Fitting a helical minibinder to an MBL fold metallo-hydrolase

The chemical problem at this site was a surface of mixed character. The target, an MBL fold metallo-hydrolase, presented strands and loops on which aromatic and aliphatic side chains lay among charged ones, so a binder had to cover greasy patches without stranding polar groups. Every structure and outcome here is a computed prediction, and none comes from an assay.

The target sequence: MKFKILNIDVQHYKPRNRTIGVIWLANDENIFIDSGLNQMTLRNTFDDIRELTPKEKKAIQEIIKDNLQIIEF

The starting binder, of 92 residues: NNRAKIASYMLNKVINYGLEVLKEVKGMSEEEKKEKLEEAIFMMVPLSYPFLTPKQKEIFLKKVKEAKEKAKNAEEYEKVLKIVIEVLKEFA

This is the structural model for those sequences.
Amino acid sequence: MKFKILNIDVQHYKPRNRTIGVIWLANDENIFIDSGLNQMTLRNTFDDIRELTPKEKKAIQEIIKDNLQIIEF
Amino acid sequence: NNRAKIASYMLNKVINYGLEVLKEVKGMSEEEKKEKLEEAIFMMVPLSYPFLTPKQKEIFLKKVKEAKEKAKNAEEYEKVLKIVIEVLKEFA
């Protein structure tokens, strides 16, 4: 399945080495990412949640790897 | 708008987590309390950040960094957590 991405709001947090954020999709859907929980979940228009497939996860990792802002606090 | 409603919902969940941690630490030793509070602060920031506007992100990080930089003991870390909660409540 191809995702229609509107905005990527995913960052890397240095203190705990975690990648966490939200990819905002068309139709009020989103993908939540938390590397510490090994989680990439799609929330659809009806608030149903599913884990991304391995193929989908690979595609998302490729999309975000070049644009991760690093946040230290 | 729908994105704003989702953000408010998610920020309130993070706020409630912080409030539960404040209740949980009230019986802990100084060392346990400090460790638990530090962990909670580290988790609440990344979990709330994607649901903030760019301006809110800037304000949030500035206030957290300033408060955390001063904290050395459990009492001061508790104040940091309360600041995090207070700021998120304003945004939610």
């Amino acid at each position: 399945m191809k995702f229609k991405i509107l905005n990527i709001d995913v960052q890397h947090y240095k203190p705990r080495n975690r990648t966490i954020g939200v990819i905002w999709l068309a139709n009020d859907e989103n993908i939540f990412i938390d590397s510490g929980l090994n989680q990439m979940t799609l929330r659809n228009t009806f608030d149903d949640i599913r884990e991304l497939t391995p193929k989908e996860k690979k595609a998302i990792q490729e999309i975000i790897k070049d644009n991760l802002q690093i946040i230290e606090f | 708008n729908n994105r704003a409603k989702i953000a408010s919902y998610m920020l309130n969940k993070v706020i409630n987590y912080g409030l539960e941690v404040l209740k949980e630490v009230k019986g802990m030793s100084e060392e346990e309390k400090k460790e638990k509070l530090e962990e909670a602060i580290f988790m609440m920031v990344p979990l709330s950040y994607p649901f903030l506007t760019p301006k809110q992100k800037e304000i949030f990080l500035k206030k957290v960094k300033e408060a955390k930089e001063k904290a050395k003991n459990a009492e001061e870390y508790e104040k940091v957590l309360k600041i995090v909660i207070e700021v998120l409540k304003e945004f939610a």

In the starting model, the binder's first helix lay against target Trp24 and Asp28. Its second ran from target Arg16 across Ile20 to Val22, and its third met target Asp9, Ile71 and Phe73. This design began as the running best, the basis and comparison for each variant.

Phe51Ile, in the second helix, ranked far worse. Phenylalanine had rested on target Val22 and Trp24, whereas isoleucine found no steady partner. Hydrophobicity alone was evidently not enough here.

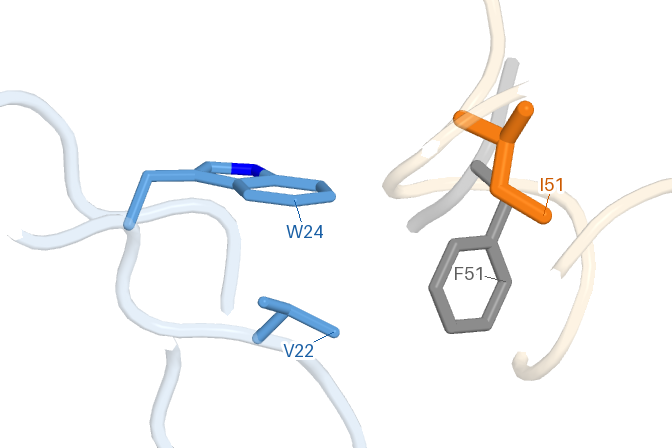
Phe51Ile beside target Val22 and Trp24, with the old side chain gray, the new one orange and target residues blue. Throughout, dashed lines are the polar contacts of just the one model drawn; only those that persist from model to model count as bonds in the text.

Phe42Leu, Pro50Leu and Lys57Leu together underperformed badly in silico. Binder Phe42 had covered target Pro15, Arg16 and Phe73, Pro50 had sat on Gly21 and Val22, and Lys57 had formed a salt bridge with Asp9. The variant could not be placed reliably on the target, and no single swap could be blamed.

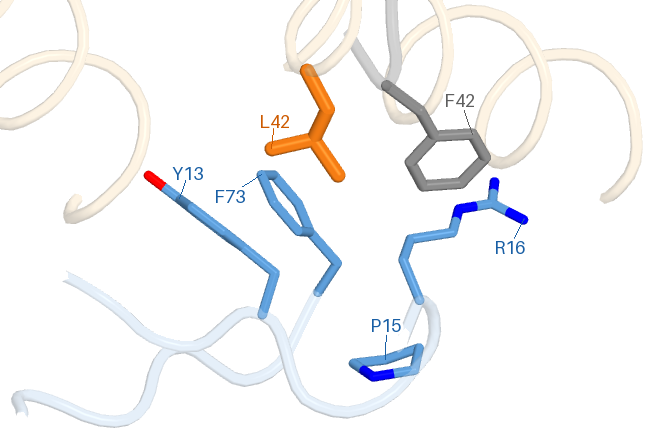
Phe42Leu with target Tyr13, Pro15, Arg16 and Phe73.

Asn2Ala, Leu47Ala and Lys68Gln were expected to hurt considerably as a set. Binder position 2 now only grazed target Asp28, and position 47 lost its faint contact with Ile20, Phe32 and Asp34, while Gln68 still lay on Phe73. The two alanines may have left too little surface to bury.

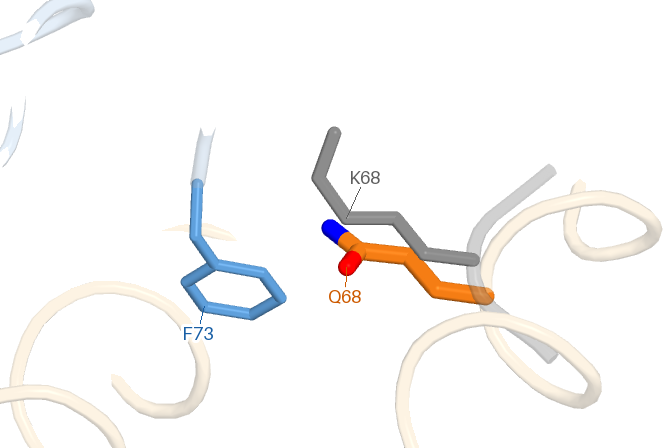
Lys68Gln against target Phe73.

Phe42Val on its own ranked much worse. Valine still reached target Arg16 but let go of Pro15 and Phe73, suggesting that this second-helix position needed a broad ring to span the target's loops.

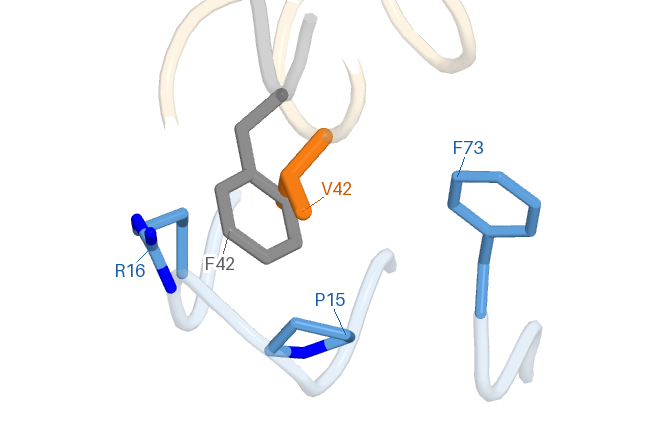
Phe42Val near target Pro15, Arg16 and Phe73.

Pro46Ala outperformed the running best in silico and was carried forward. In the second helix, alanine kept proline's contacts with target Tyr13 and Ile20 and gave up Phe73, which binder Ile41 now met. In the first helix, Ile6 and Tyr9 reached target Thr45 and Phe46. Alanine restores a backbone amide hydrogen, which may have let the helix settle differently.

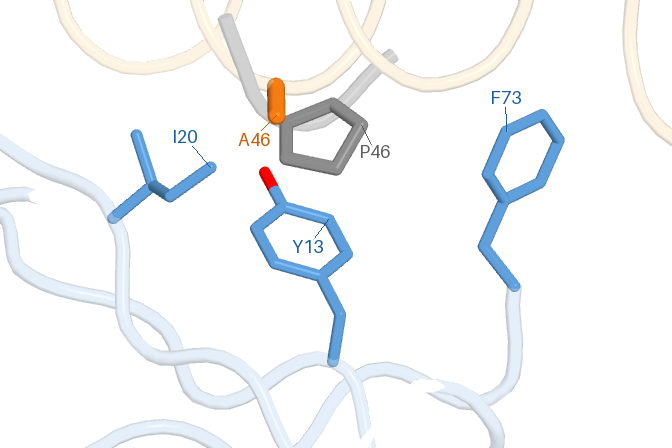
Pro46Ala among target Tyr13, Ile20 and Phe73.

With Phe42Ser, the design ranked far worse. In the running best, the ring lay among target Tyr13, Arg16, Arg18, Ile20 and Phe73, while serine merely brushed Pro15, Arg16 and Phe73. As with valine, the likely cost was lost coverage.

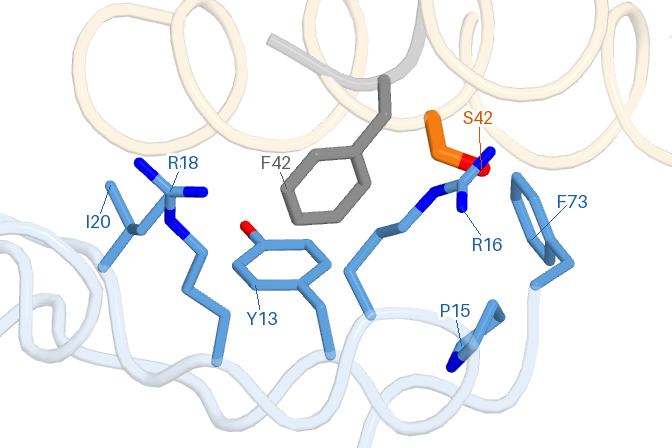
Phe42Ser with target Tyr13, Arg16, Arg18, Ile20 and Phe73.

Pro50Val was expected to hurt. Valine touched the same target residues as proline, Asp9, Gly21 and Val22, but binder Asn2 lost Asp28 and Ile6 lost Trp24. Proline's compact ring may have seated the second helix in a way that kept the first in place.

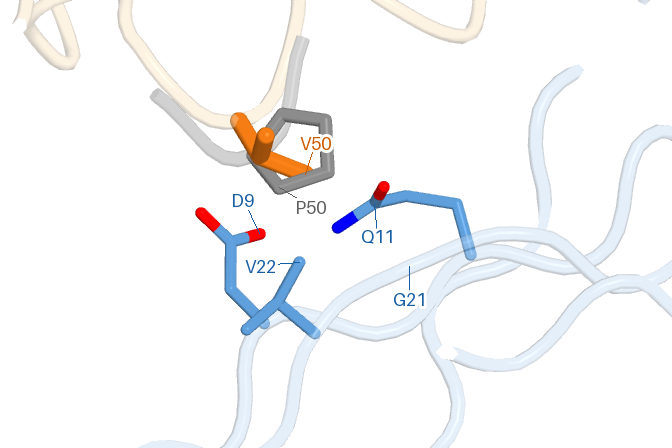
Pro50Val over target Asp9, Gly21 and Val22.

Leu47Phe ranked about the same and was not kept. Leucine had leaned on target Phe32, and the ring added Ile20. There seemed to be room for an aromatic group, though the extra packing brought no predicted gain.

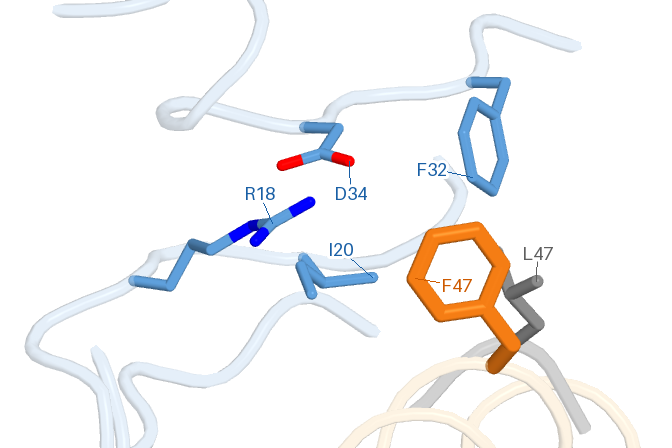
Leu47Phe near target Ile20, Phe32 and Asp34.

Arg3Ser, in the first helix, underperformed in silico. Arginine had lain against target Trp24, whereas serine only skimmed Asp28, and binder Ile6 and Tyr9 slipped off Thr45 and Phe46. A long cationic side chain suits an indole ring, and losing it probably loosened this helix.

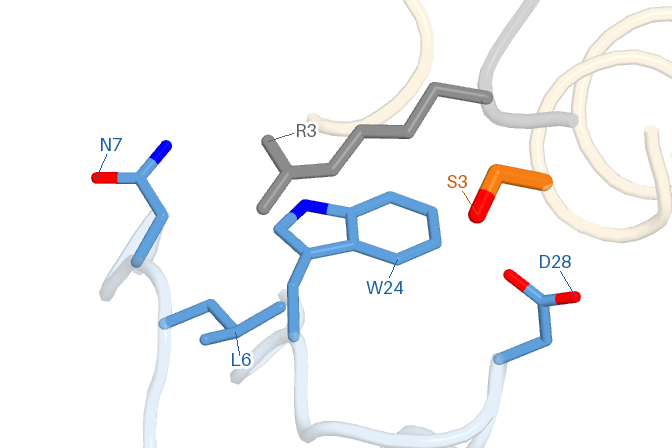
Arg3Ser with target Asn7, Trp24 and Asp28.

The combination of Ile6Tyr, Val45Trp and Ala46Trp ranked far worse. The original side chains had fitted against target Trp24 and Thr45, Phe73, and Tyr13 and Ile20, respectively. With large rings in their place, no dependable binding geometry emerged, plausibly because of crowding.

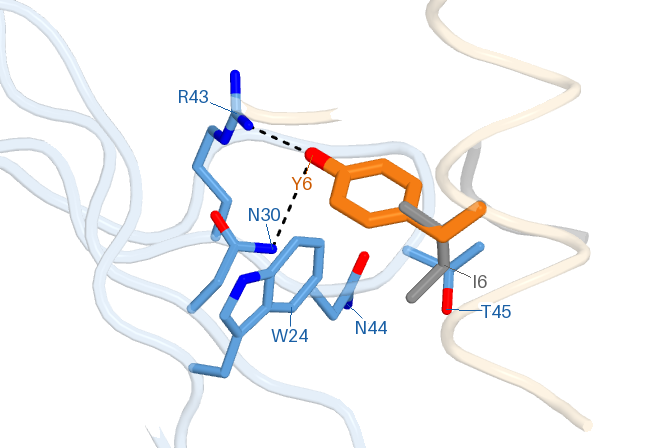
Ile6Tyr beside target Trp24, Asn30 and Thr45.

Tyr9Phe, Phe42Ser and Met43Asp jointly underperformed by a wide margin in silico. Binder Asp43 formed salt bridges with target Arg16 and Arg18, where methionine had made only glancing contact. However, Ser42 retained just Arg16, Phe9 lost target Phe46, and the binder shifted. The new charge pairs did not rescue a design lacking the ring at 42.

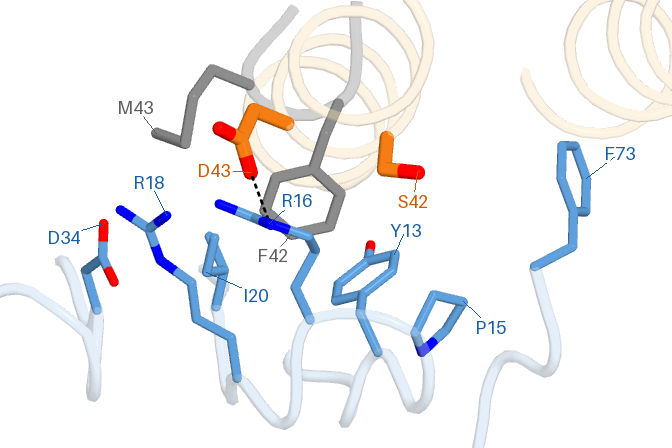
Phe42Ser and Met43Asp near target Tyr13, Arg16, Arg18 and Phe73.

Glu38Gln, Val45Leu and Lys65Leu together ranked worse. Binder position 38 stayed marginal to target Arg16, and Leu45 added Tyr13 to its contact with Phe73. In the third helix, Leu65 still touched Phe73 but could not make lysine's hydrogen bond to the Glu72 backbone. That loss may have contributed, although it was not tested alone.

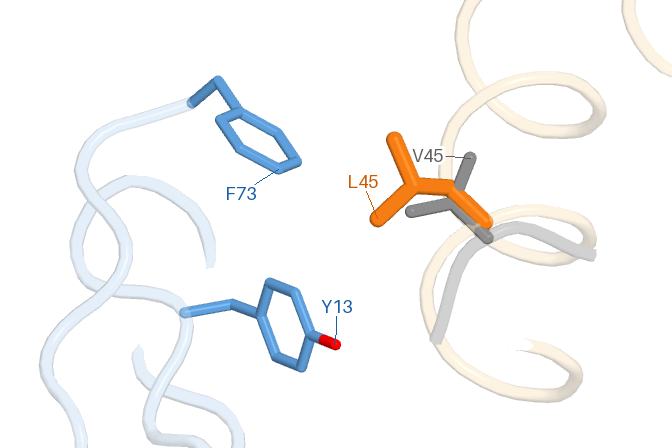
Val45Leu with target Tyr13 and Phe73.

Ile6Val, Phe42Ser and the reversion Ala46Pro were collectively expected to hurt. Binder Val6 kept target Trp24 but lost Thr45, Ser42 held only Arg16, and Pro46 kept Tyr13 but lost Ile20. The setback was milder than with Phe42Ser alone, for reasons the contacts left unclear.

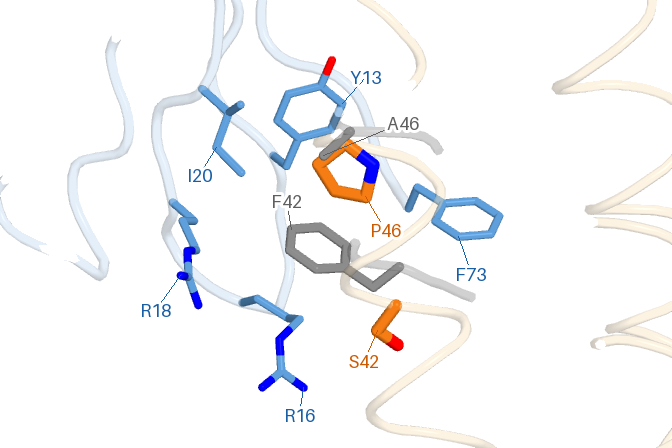
Phe42Ser and Ala46Pro among target Tyr13, Arg16, Ile20 and Phe73.

A variant carrying Val45Asn, Leu47Phe and Lys57Ile ranked far worse, and its position on the target was uncertain. Leu47Phe had been neutral alone, so suspicion fell on the other swaps. One put a polar amide where valine had met target Phe73, and the other removed the charge that had paired with Asp9.

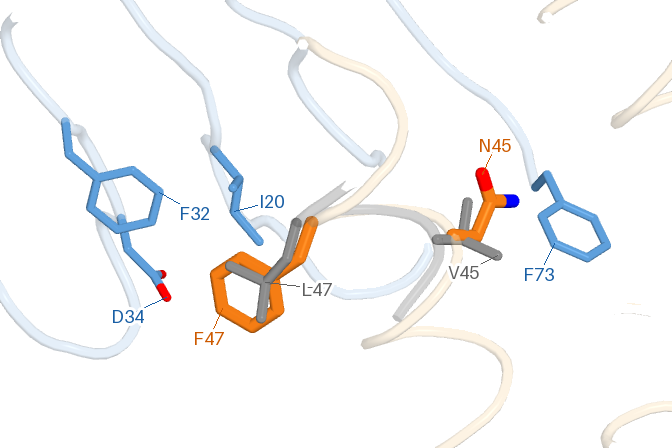
Leu47Phe and Val45Asn with target Ile20, Phe32, Asp34 and Phe73.

Asn2Tyr ranked better and became the running best. Asparagine had touched and hydrogen-bonded to target Asp28 alone. Tyrosine spread over Trp24, Asp28 and Glu29 and hydrogen-bonded to the Asp28 backbone and to Asn30, while binder Arg3 gained a hydrogen bond to Asn7. A ring with a polar tip appeared to suit this mixed patch, despite the loss of contacts with target Thr45 and Phe46.

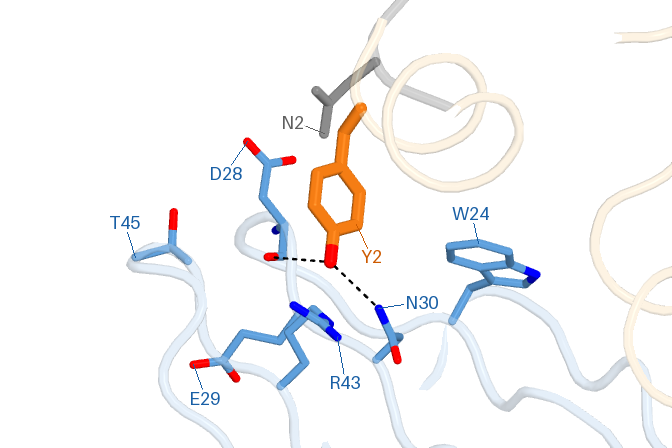
Asn2Tyr beside target Trp24, Asp28, Glu29 and Asn30.

Tyr9Lys left the ranking essentially unchanged and was set aside. Tyrosine had by then only grazed target Arg43, and lysine came just as lightly against Asp47, probably too loosely for the opposite charges to matter.

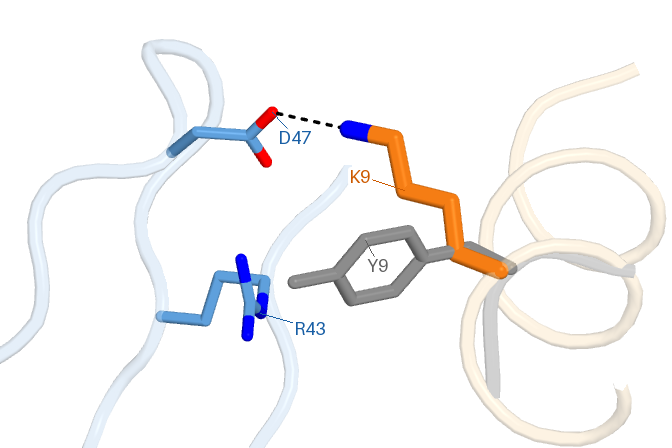
Tyr9Lys near target Arg43 and Asp47.

Leu47Tyr, Phe51Val and Val87Ile together outperformed the running best in silico and were kept. Where leucine had touched only target Phe32, Tyr47 also packed against Ile20 and Asp34 and hydrogen-bonded to Asp34. Val51 retained Trp24 but lost Val22, and position 87, in the fourth helix, had no lasting target contact before or after. Binder Met10 also reached Phe32. Since phenylalanine at 47 had been neutral, the hydroxyl was a plausible contributor, but no swap was isolated. Why valine was tolerated at 51 here, when isoleucine alone had fared so poorly, remained unexplained.

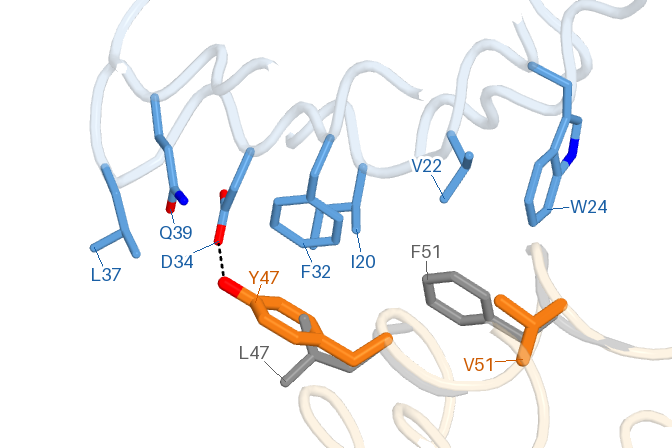
Leu47Tyr and Phe51Val with target Ile20, Val22, Trp24, Phe32 and Asp34.

That variant was the overall best, carrying Asn2Tyr, Pro46Ala, Leu47Tyr, Phe51Val and Val87Ile. It ranked far better than the start, and its interface was predicted with confidence.

Its sequence: NYRAKIASYMLNKVINYGLEVLKEVKGMSEEEKKEKLEEAIFMMVAYSYPVLTPKQKEIFLKKVKEAKEKAKNAEEYEKVLKIVIEILKEFA

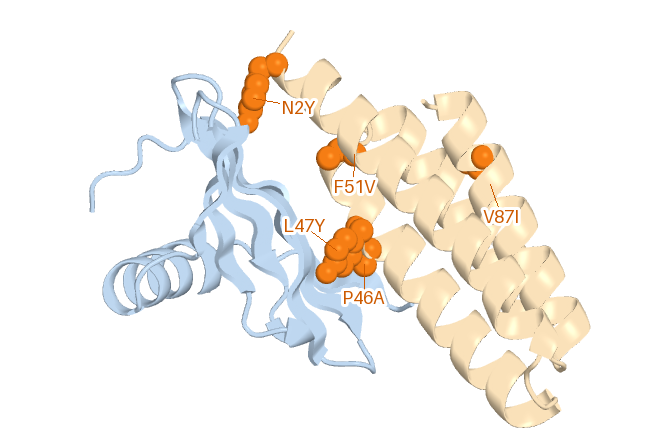
The final complex, with the target pale blue, the binder pale orange and side chains that differ from the start as orange spheres.

For this target, the predictions favored aromatic rings where greasy and polar groups met. These were binder Phe42 among target Tyr13, Arg16, Arg18 and Ile20, Tyr2 between Trp24 and Asn30, and, with less direct support, Tyr47 across Ile20, Phe32 and Asp34. They favored compact side chains against the strands, alanine at binder position 46 and proline at 50. Target Trp24 was best served by the long Arg3, accompanied by hydrophobic residues at 6 and 51.

The best models also kept binder Val45 on target Phe73, Lys57 paired with Asp9, and Lys65 bonded to the Glu72 backbone, although these positions were only changed in combinations. The predictions argued against shrinking binder position 42 or 3, putting isoleucine at 51, loading 6, 45 and 46 with large rings at once, and counting on new salt bridges to replace lost aromatic packing.